The target is a bacterial DUF2442 domain-containing protein, possibly a single domain of it.

Target sequence: MPISAIARDPTAVEVTVTDDRLVVVLADGREIAAPLVWFPRLIEASAEARGNWRLIGRGQGIHWPDIDEDVSVASLLKAS

Starting minibinder: SREEERRARFKSKVATLIEFMEEFKKTGDIEDFFDFLELMTESPAIAPLIKDIKKEFEDELAKQKDEEQKKKVMKKILTKFIRKFREILEE

Folding the sequences together gives this model.
Amino acid sequence: MPISAIARDPTAVEVTVTDDRLVVVLADGREIAAPLVWFPRLIEASAEARGNWRLIGRGQGIHWPDIDEDVSVASLLKAS
Amino acid sequence: SREEERRARFKSKVATLIEFMEEFKKTGDIEDFFDFLELMTESPAIAPLIKDIKKEFEDELAKQKDEEQKKKVMKKILTKFIRKFREILEE
Repeated sequence: MPISAIARDPTAVEVTVTDDRLVVVLADGREIAAPLVWFPRLIEASAEARGNWRLIGRGQGIHWPDIDEDVSVASLLKAS
Repeated sequence: SREEERRARFKSKVATLIEFMEEFKKTGDIEDFFDFLELMTESPAIAPLIKDIKKEFEDELAKQKDEEQKKKVMKKILTKFIRKFREILEE
């Protein structure tokens, strides 16, 4: 049985913004990291704004209300 | 210029909207989709657009008696909006 046949759940459960990366933990245990340079509004945001995120739906995406920014998990998976 | 920045911001939000519409089209989850639309009404760049979209979905889904028909109509309307929005991005 290839590992790709294991039940996958590509929805976000946790989000971290570091100095150089956006890191998203998925419900199935995977982690995605993307370069922060892809998200200029997050680069410019305060630490408080970066931490004030909400899940869209069940975690299909992430929303930052202080900077009105959205990130799709599907898009992160395609780019990775 | 400020007008160029507004247009770029609008197109950025439209591109994001397409991404989420594609995802909700796959799932057919009506409730998650409306929660997403409600959240997007808070975005000044696209709020008027979202209001129009929300009304069309509300009107058309209210005509359907059956959850399976509501999902089919939702996917049909989503396909229409995704095509229209991609045209906007190409301009």

All structures and changes in binding described here are computed predictions, not measurements.

## Mutant 1: T16->Y

For the T16->Y variant, predicted binding affinity declines. In the binder's first helix, T16 rests against target D70, and tyrosine reaches further, to I56 and S72 as well. However, the binder's F20 loses target V71 and S72, and its M40 loses D70. The larger ring probably crowds its neighbours, so the starting sequence remains the working design.

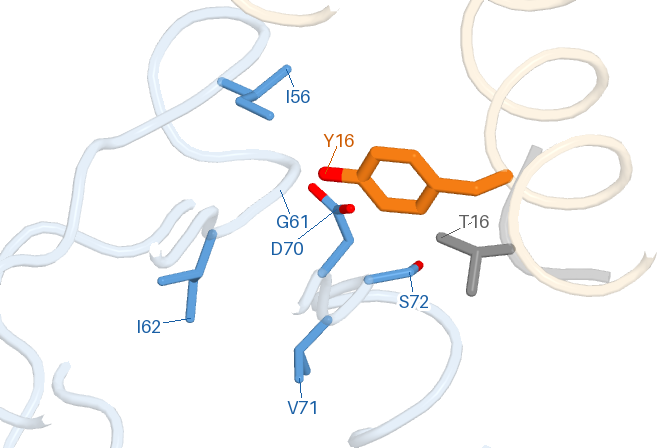
T16->Y beside target I56, D70 and S72, with the old side chain gray, the new one orange and target residues blue. Only one of the repeated predictions is pictured each time, with dashes for its possible hydrogen bonds; the text follows the consensus of the predictions, so the two can differ.

## Mutant 2: L39->I

Following L39->I, the binder is predicted to hold the target more tightly. Leucine, in the second helix, packs against target H63, while isoleucine reaches both H63 and I56. Binder D32 also gains a hydrogen bond to target Q60, and binder D35 one to the backbone of G57. Branching closer to the backbone seems to seat this helix better on the target's strands. I39 enters the working design.

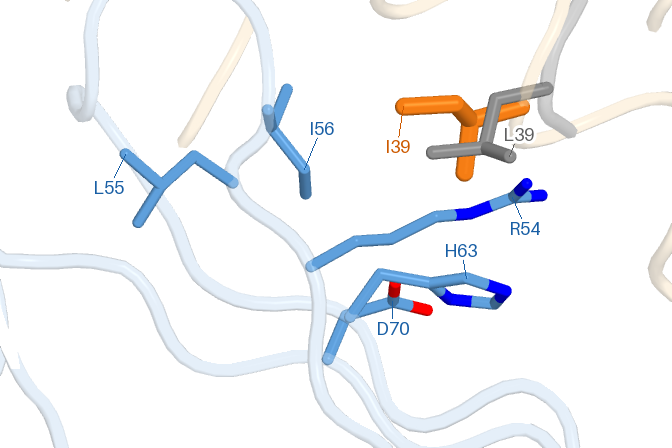
L39->I with target R54, I56 and H63.

## Mutant 3: D29->H and M40->Q

What D29->H with M40->Q does to predicted binding is improve it. Binder position 29, in a loop, only grazes the target with either side chain. In the second helix, M40 lay against target D70, whereas glutamine hydrogen-bonds to it, a plausible better match for a carboxylate. Binder F20 gains contact with D70 and I39 with target R54, though binder E42 loses its salt bridge to R54. Both substitutions are carried forward, and their contributions cannot be separated.

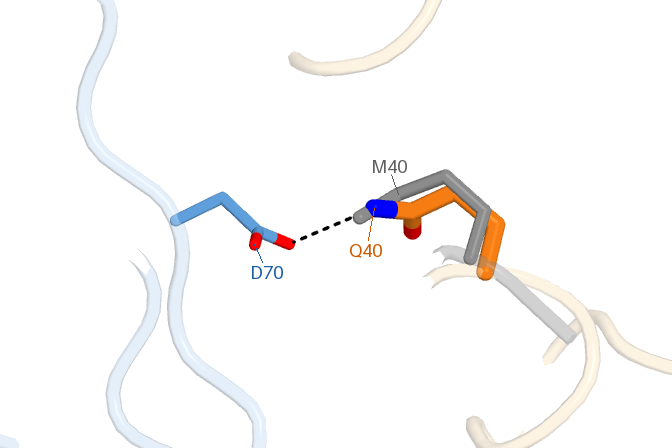
M40->Q with target D70.

## Mutant 4: V73->A

For the V73->A variant, computed affinity holds about steady. This position in the binder's fourth helix makes no lasting target contact as valine or alanine, which probably explains the indifference. The working design keeps V73.

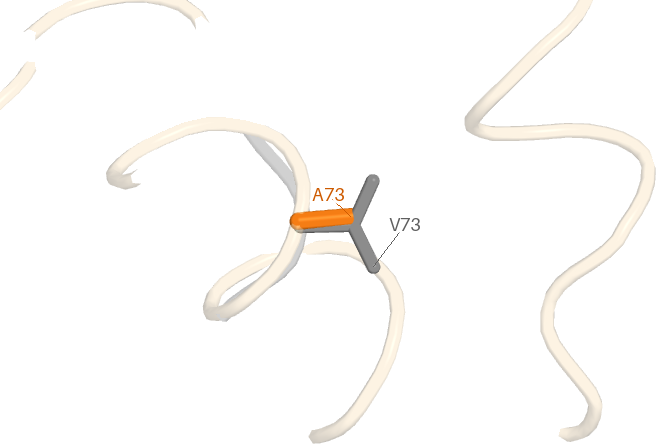
V73->A, with no target residue close enough to draw.

## Mutant 5: F20->H and P44->R

Following F20->H and P44->R, the binder is expected to bind far less tightly, and it cannot be placed reliably on the target. From the first helix, F20 had covered target I56, G61, D70, V71 and S72, while the binder's loop residue P44 only brushed D68. Smaller, more polar histidine may cover that patch poorly, but losing proline could also disturb the loop. Neither substitution is kept.

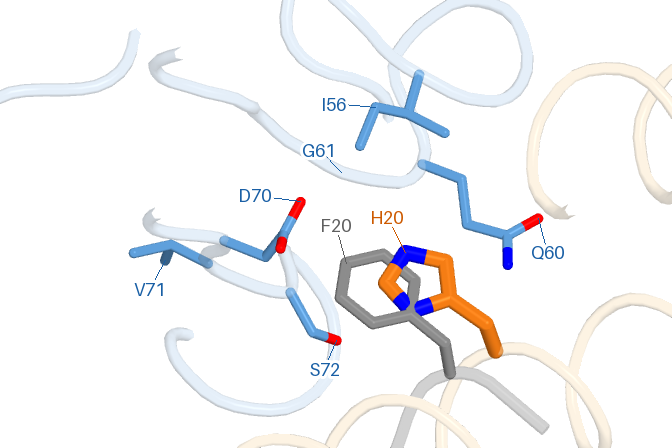
F20->H with target I56, G61, D70, V71 and S72.

## Mutant 6: E4->A

The E4->A variant does essentially nothing to predicted binding. Neither side chain, near the start of the binder's first helix, engages the target steadily. Binder T16 picks up contact with target D70 to no evident benefit, and E4 stays.

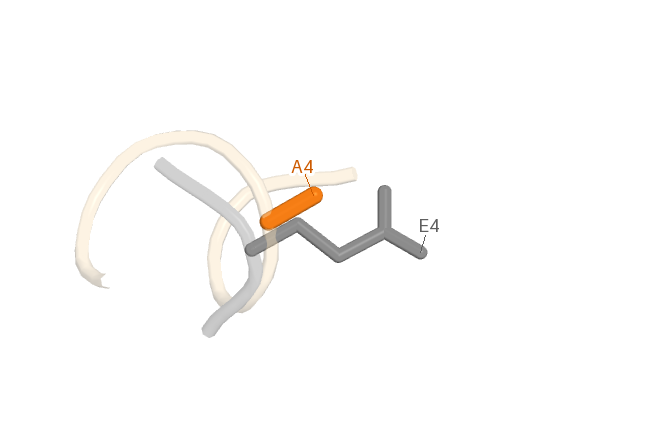
E4->A, with no target residue near enough to show.

## Mutant 7: R9->F and F20->E

For the variant with R9->F and F20->E, predicted affinity falls steeply, and no dependable complex emerges. R9, in the binder's first helix, had formed salt bridges with target D68 and E69, which phenylalanine cannot do. Glutamate at binder position 20 would put a negative charge by target I56 and the acidic D70. Either change could be responsible, and both are dropped.

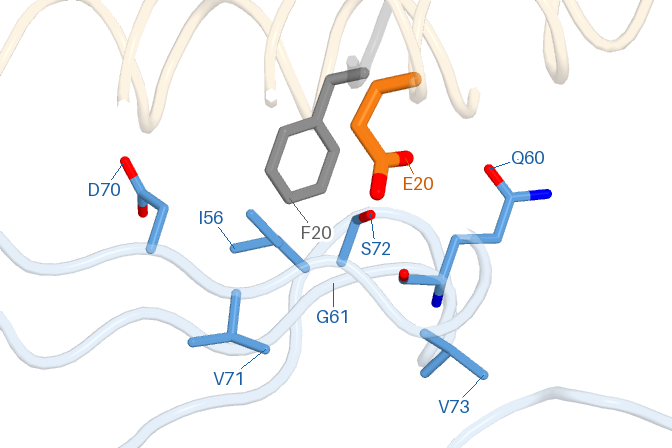
F20->E with target I56, D70, V71 and S72.

## Mutant 8: K13->Y and D32->L

Following K13->Y and D32->L, modelled binding is much weaker, with no trustworthy placement of the binder. K13, in its first helix, had paired with target D68 and D70. D32, in its second, had made a salt bridge to target R58 and a hydrogen bond to Q60. Both substitutions remove a complementary charge, a likely cost that cannot be divided between them. The working design is unchanged.

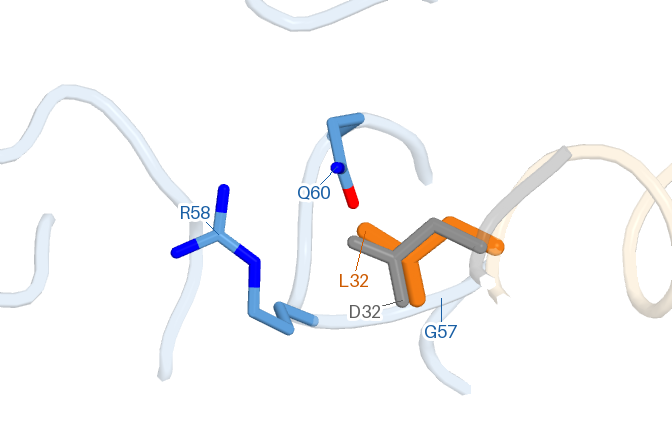
D32->L, laid onto the earlier design's pose, with target G57, R58 and Q60.

## Mutant 9: E23->D and D35->W

What E23->D with D35->W does to predicted binding is reduce it sharply. In the binder's first helix, E23 hardly reaches target A74, while aspartate hydrogen-bonds to S72. In the second, tryptophan lies against target I56 and G57 but gives up D35's salt bridge to R54 and hydrogen bond to the G57 backbone. Binder I39 loses R54 too. The lost polar bonds are a plausible cause, though this pair cannot establish it. Neither change is retained.

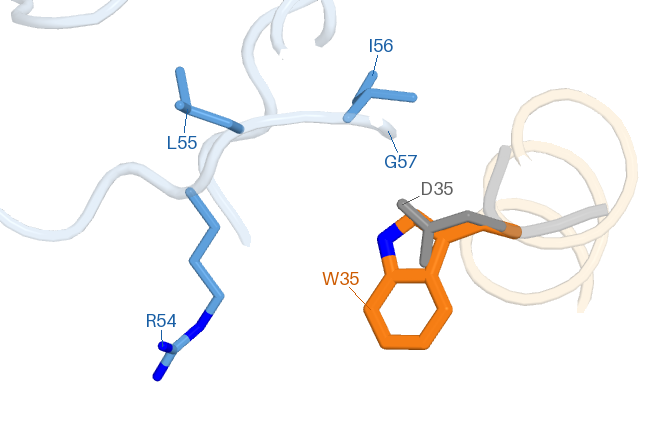
D35->W with target R54, I56 and G57.

## Mutant 10: E3->A

For the E3->A variant, predicted affinity stays about level. Like its neighbour E4, this binder residue has no persistent target contact before or after substitution, so its charge seems to matter little. The working design keeps E3.

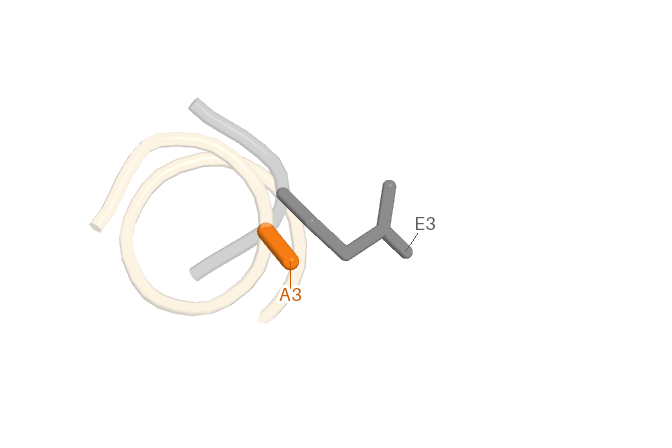
E3->A, with no target residue within drawing range.

## Mutant 11: D35->V

Following D35->V, the binder is expected to bind less tightly. Valine merely grazes target G57 and can replace neither the salt bridge to R54 nor the backbone hydrogen bond. As with tryptophan here, binder D32 loses its packing against target R58, and I39 against R54. With the position now changed alone, the aspartate's polar bonds look important for holding the second helix in place. D35 stays.

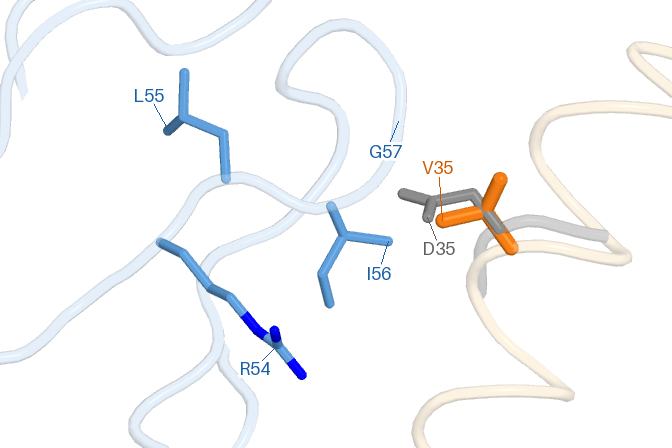
D35->V with target R54, I56 and G57.

## Mutant 12: R9->K and S43->Q

The combination of R9->K and S43->Q greatly reduces predicted binding and leaves the binder's position uncertain. R9 had lain against target R41, despite their like charges, while bonding to D68 and E69. Lysine keeps the charge but lacks arginine's flat, hydrogen-bonding guanidinium group. Binder S43, in the loop after the second helix, had hydrogen-bonded to D68, and glutamine may be too long for that. This mutant alone cannot distinguish the effects, and it is set aside.

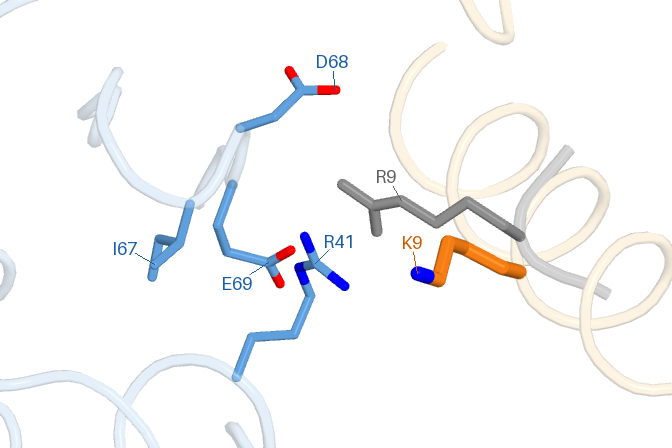
R9->K, laid onto the earlier design's pose, with target R41, D68 and E69.

## Mutant 13: I39->L

For the I39->L variant, computed affinity drops. Restoring leucine keeps contact with target H63 but loses R54 and I56, and binder D35 no longer packs against target G57. The side chains are isomers, so this reversal supports the idea that shape matters here beyond hydrophobicity. I39 is retained.

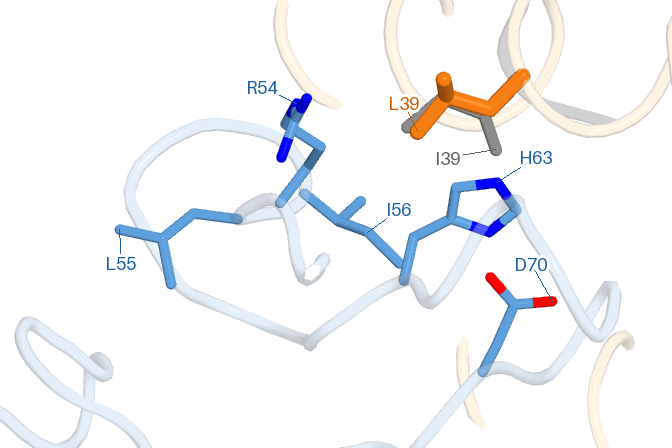
I39->L with target R54, I56 and H63.

## Mutant 14: S43->L

Following S43->L, the binder is predicted to bind much less tightly. Leucine cannot make serine's hydrogen bond to target D68 and scarcely touches it. Binder K13 also loses its bond to the D68 backbone, R9 its salt bridge to target E69, and E19 its bond to target S75. A bulkier side chain in this loop apparently unsettles the first helix as well. S43 stays.

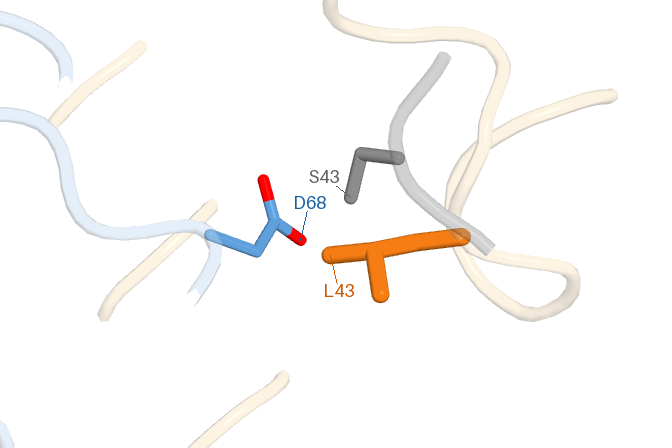
S43->L with target D68.

## Mutant 15: R9->Y and E23->W

What R9->Y with E23->W does to modelled binding is weaken it greatly. Tyrosine still packs against target R41 and hydrogen-bonds to D68, but the salt bridges to D68 and E69 vanish. Tryptophan gains packing and a hydrogen bond with target Q60, while binder F20 shifts toward Q60 and off D70 and V71. The lost charge, the shifted ring or both may outweigh the new contacts. Neither substitution is adopted.

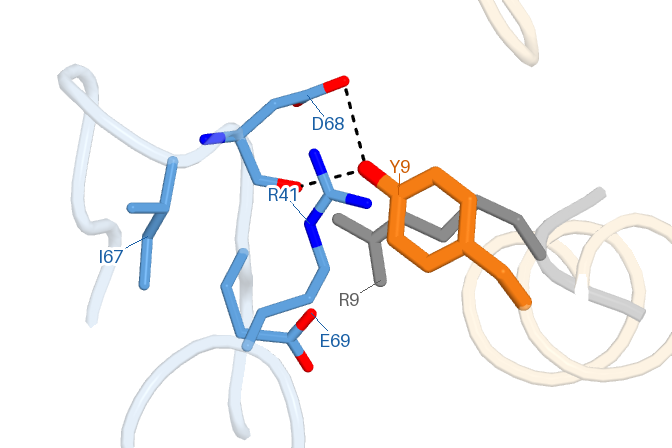
R9->Y with target R41, D68 and E69, the old binder laid onto the new pose.

## Mutant 16: F24->M

For the F24->M variant, predicted affinity declines sharply. F24, in the binder's first helix, packs against target Q60, whereas methionine only skims Q60 and G57. Binder K13 loses its bond to the target's D68 backbone, E19 its bond to S75, and F20 its contact with D70. The rigid ring may brace the helix in a way that flexible methionine cannot. The working design keeps F24.

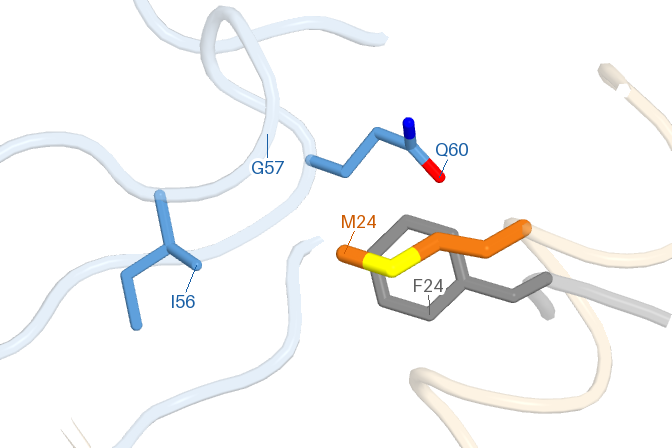
F24->M with target I56, G57 and Q60.

## Mutant 17: F36->M

Following F36->M, the binder is expected to bind far more weakly. Both side chains pack against target I56 from the second helix, so the direct contact does not explain the loss. Elsewhere, binder F20 loses target V71, D32 its packing on Q60, and K13 its bond to the D68 backbone. The ring perhaps supports the arrangement of both helices. F36 is kept.

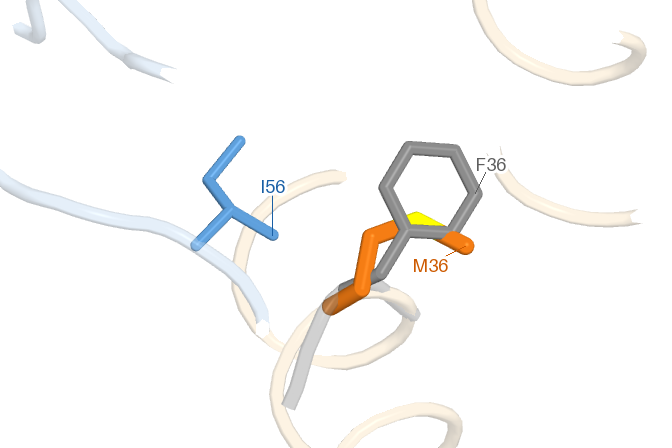
F36->M with target I56.

## Mutant 18: S43->Q

The effect of S43->Q on predicted binding is a large reduction, with no reliable bound arrangement. Glutamine can donate hydrogen bonds, yet it fares badly, as leucine did, suggesting that serine's small size matters beside target D68. This substitution alone could account for the result of mutant 12, leaving the effect of R9->K unknown. S43 remains.

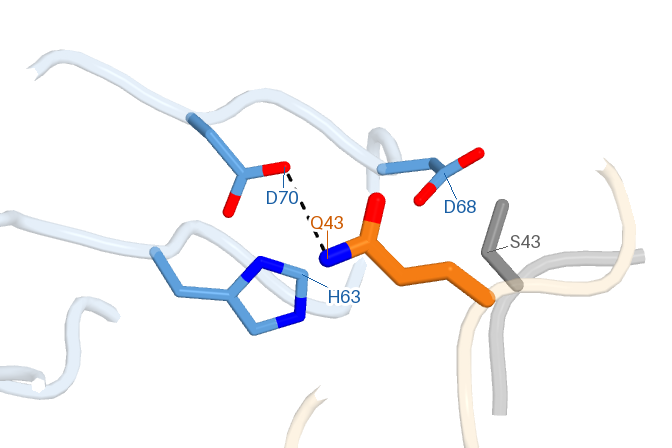
S43->Q with target H63, D68 and D70.

## What this target wants

The best design is mutant 3, which carries D29->H, L39->I and M40->Q and is predicted to bind far better than the starting sequence, with a confidently modelled interface.

Final sequence: SREEERRARFKSKVATLIEFMEEFKKTGHIEDFFDFLEIQTESPAIAPLIKDIKKEFEDELAKQKDEEQKKKVMKKILTKFIRKFREILEE

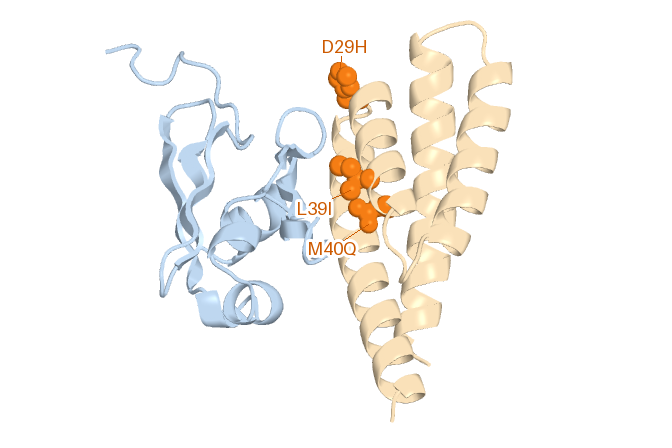
The final complex, with the target pale blue, the binder pale orange and side chains that differ from the start as orange spheres.

The predictions favor a hydrophobic centre over target I56 and its neighbours, supplied by the binder's F20, F36 and branched I39, with F24 against target Q60. On one side, the target's acidic D68, E69 and D70 are met by the binder's positive R9 and K13 and by hydrogen bonds from Q40 and a small S43. On the other, target R54 and R58 pair with the binder's acidic D35 and D32. The evidence is firmest for binder positions 24, 35, 36, 39 and 43, since 9, 13, 20, 32 and 40 change only alongside other substitutions.

The predictions argue against replacing the aromatic rings at binder positions 24 and 36 with methionine, enlarging 43, putting tyrosine at 16, or trading salt bridges for hydrophobic contact. Alanine at binder positions 3, 4 or 73, away from the interface, is expected to make little difference.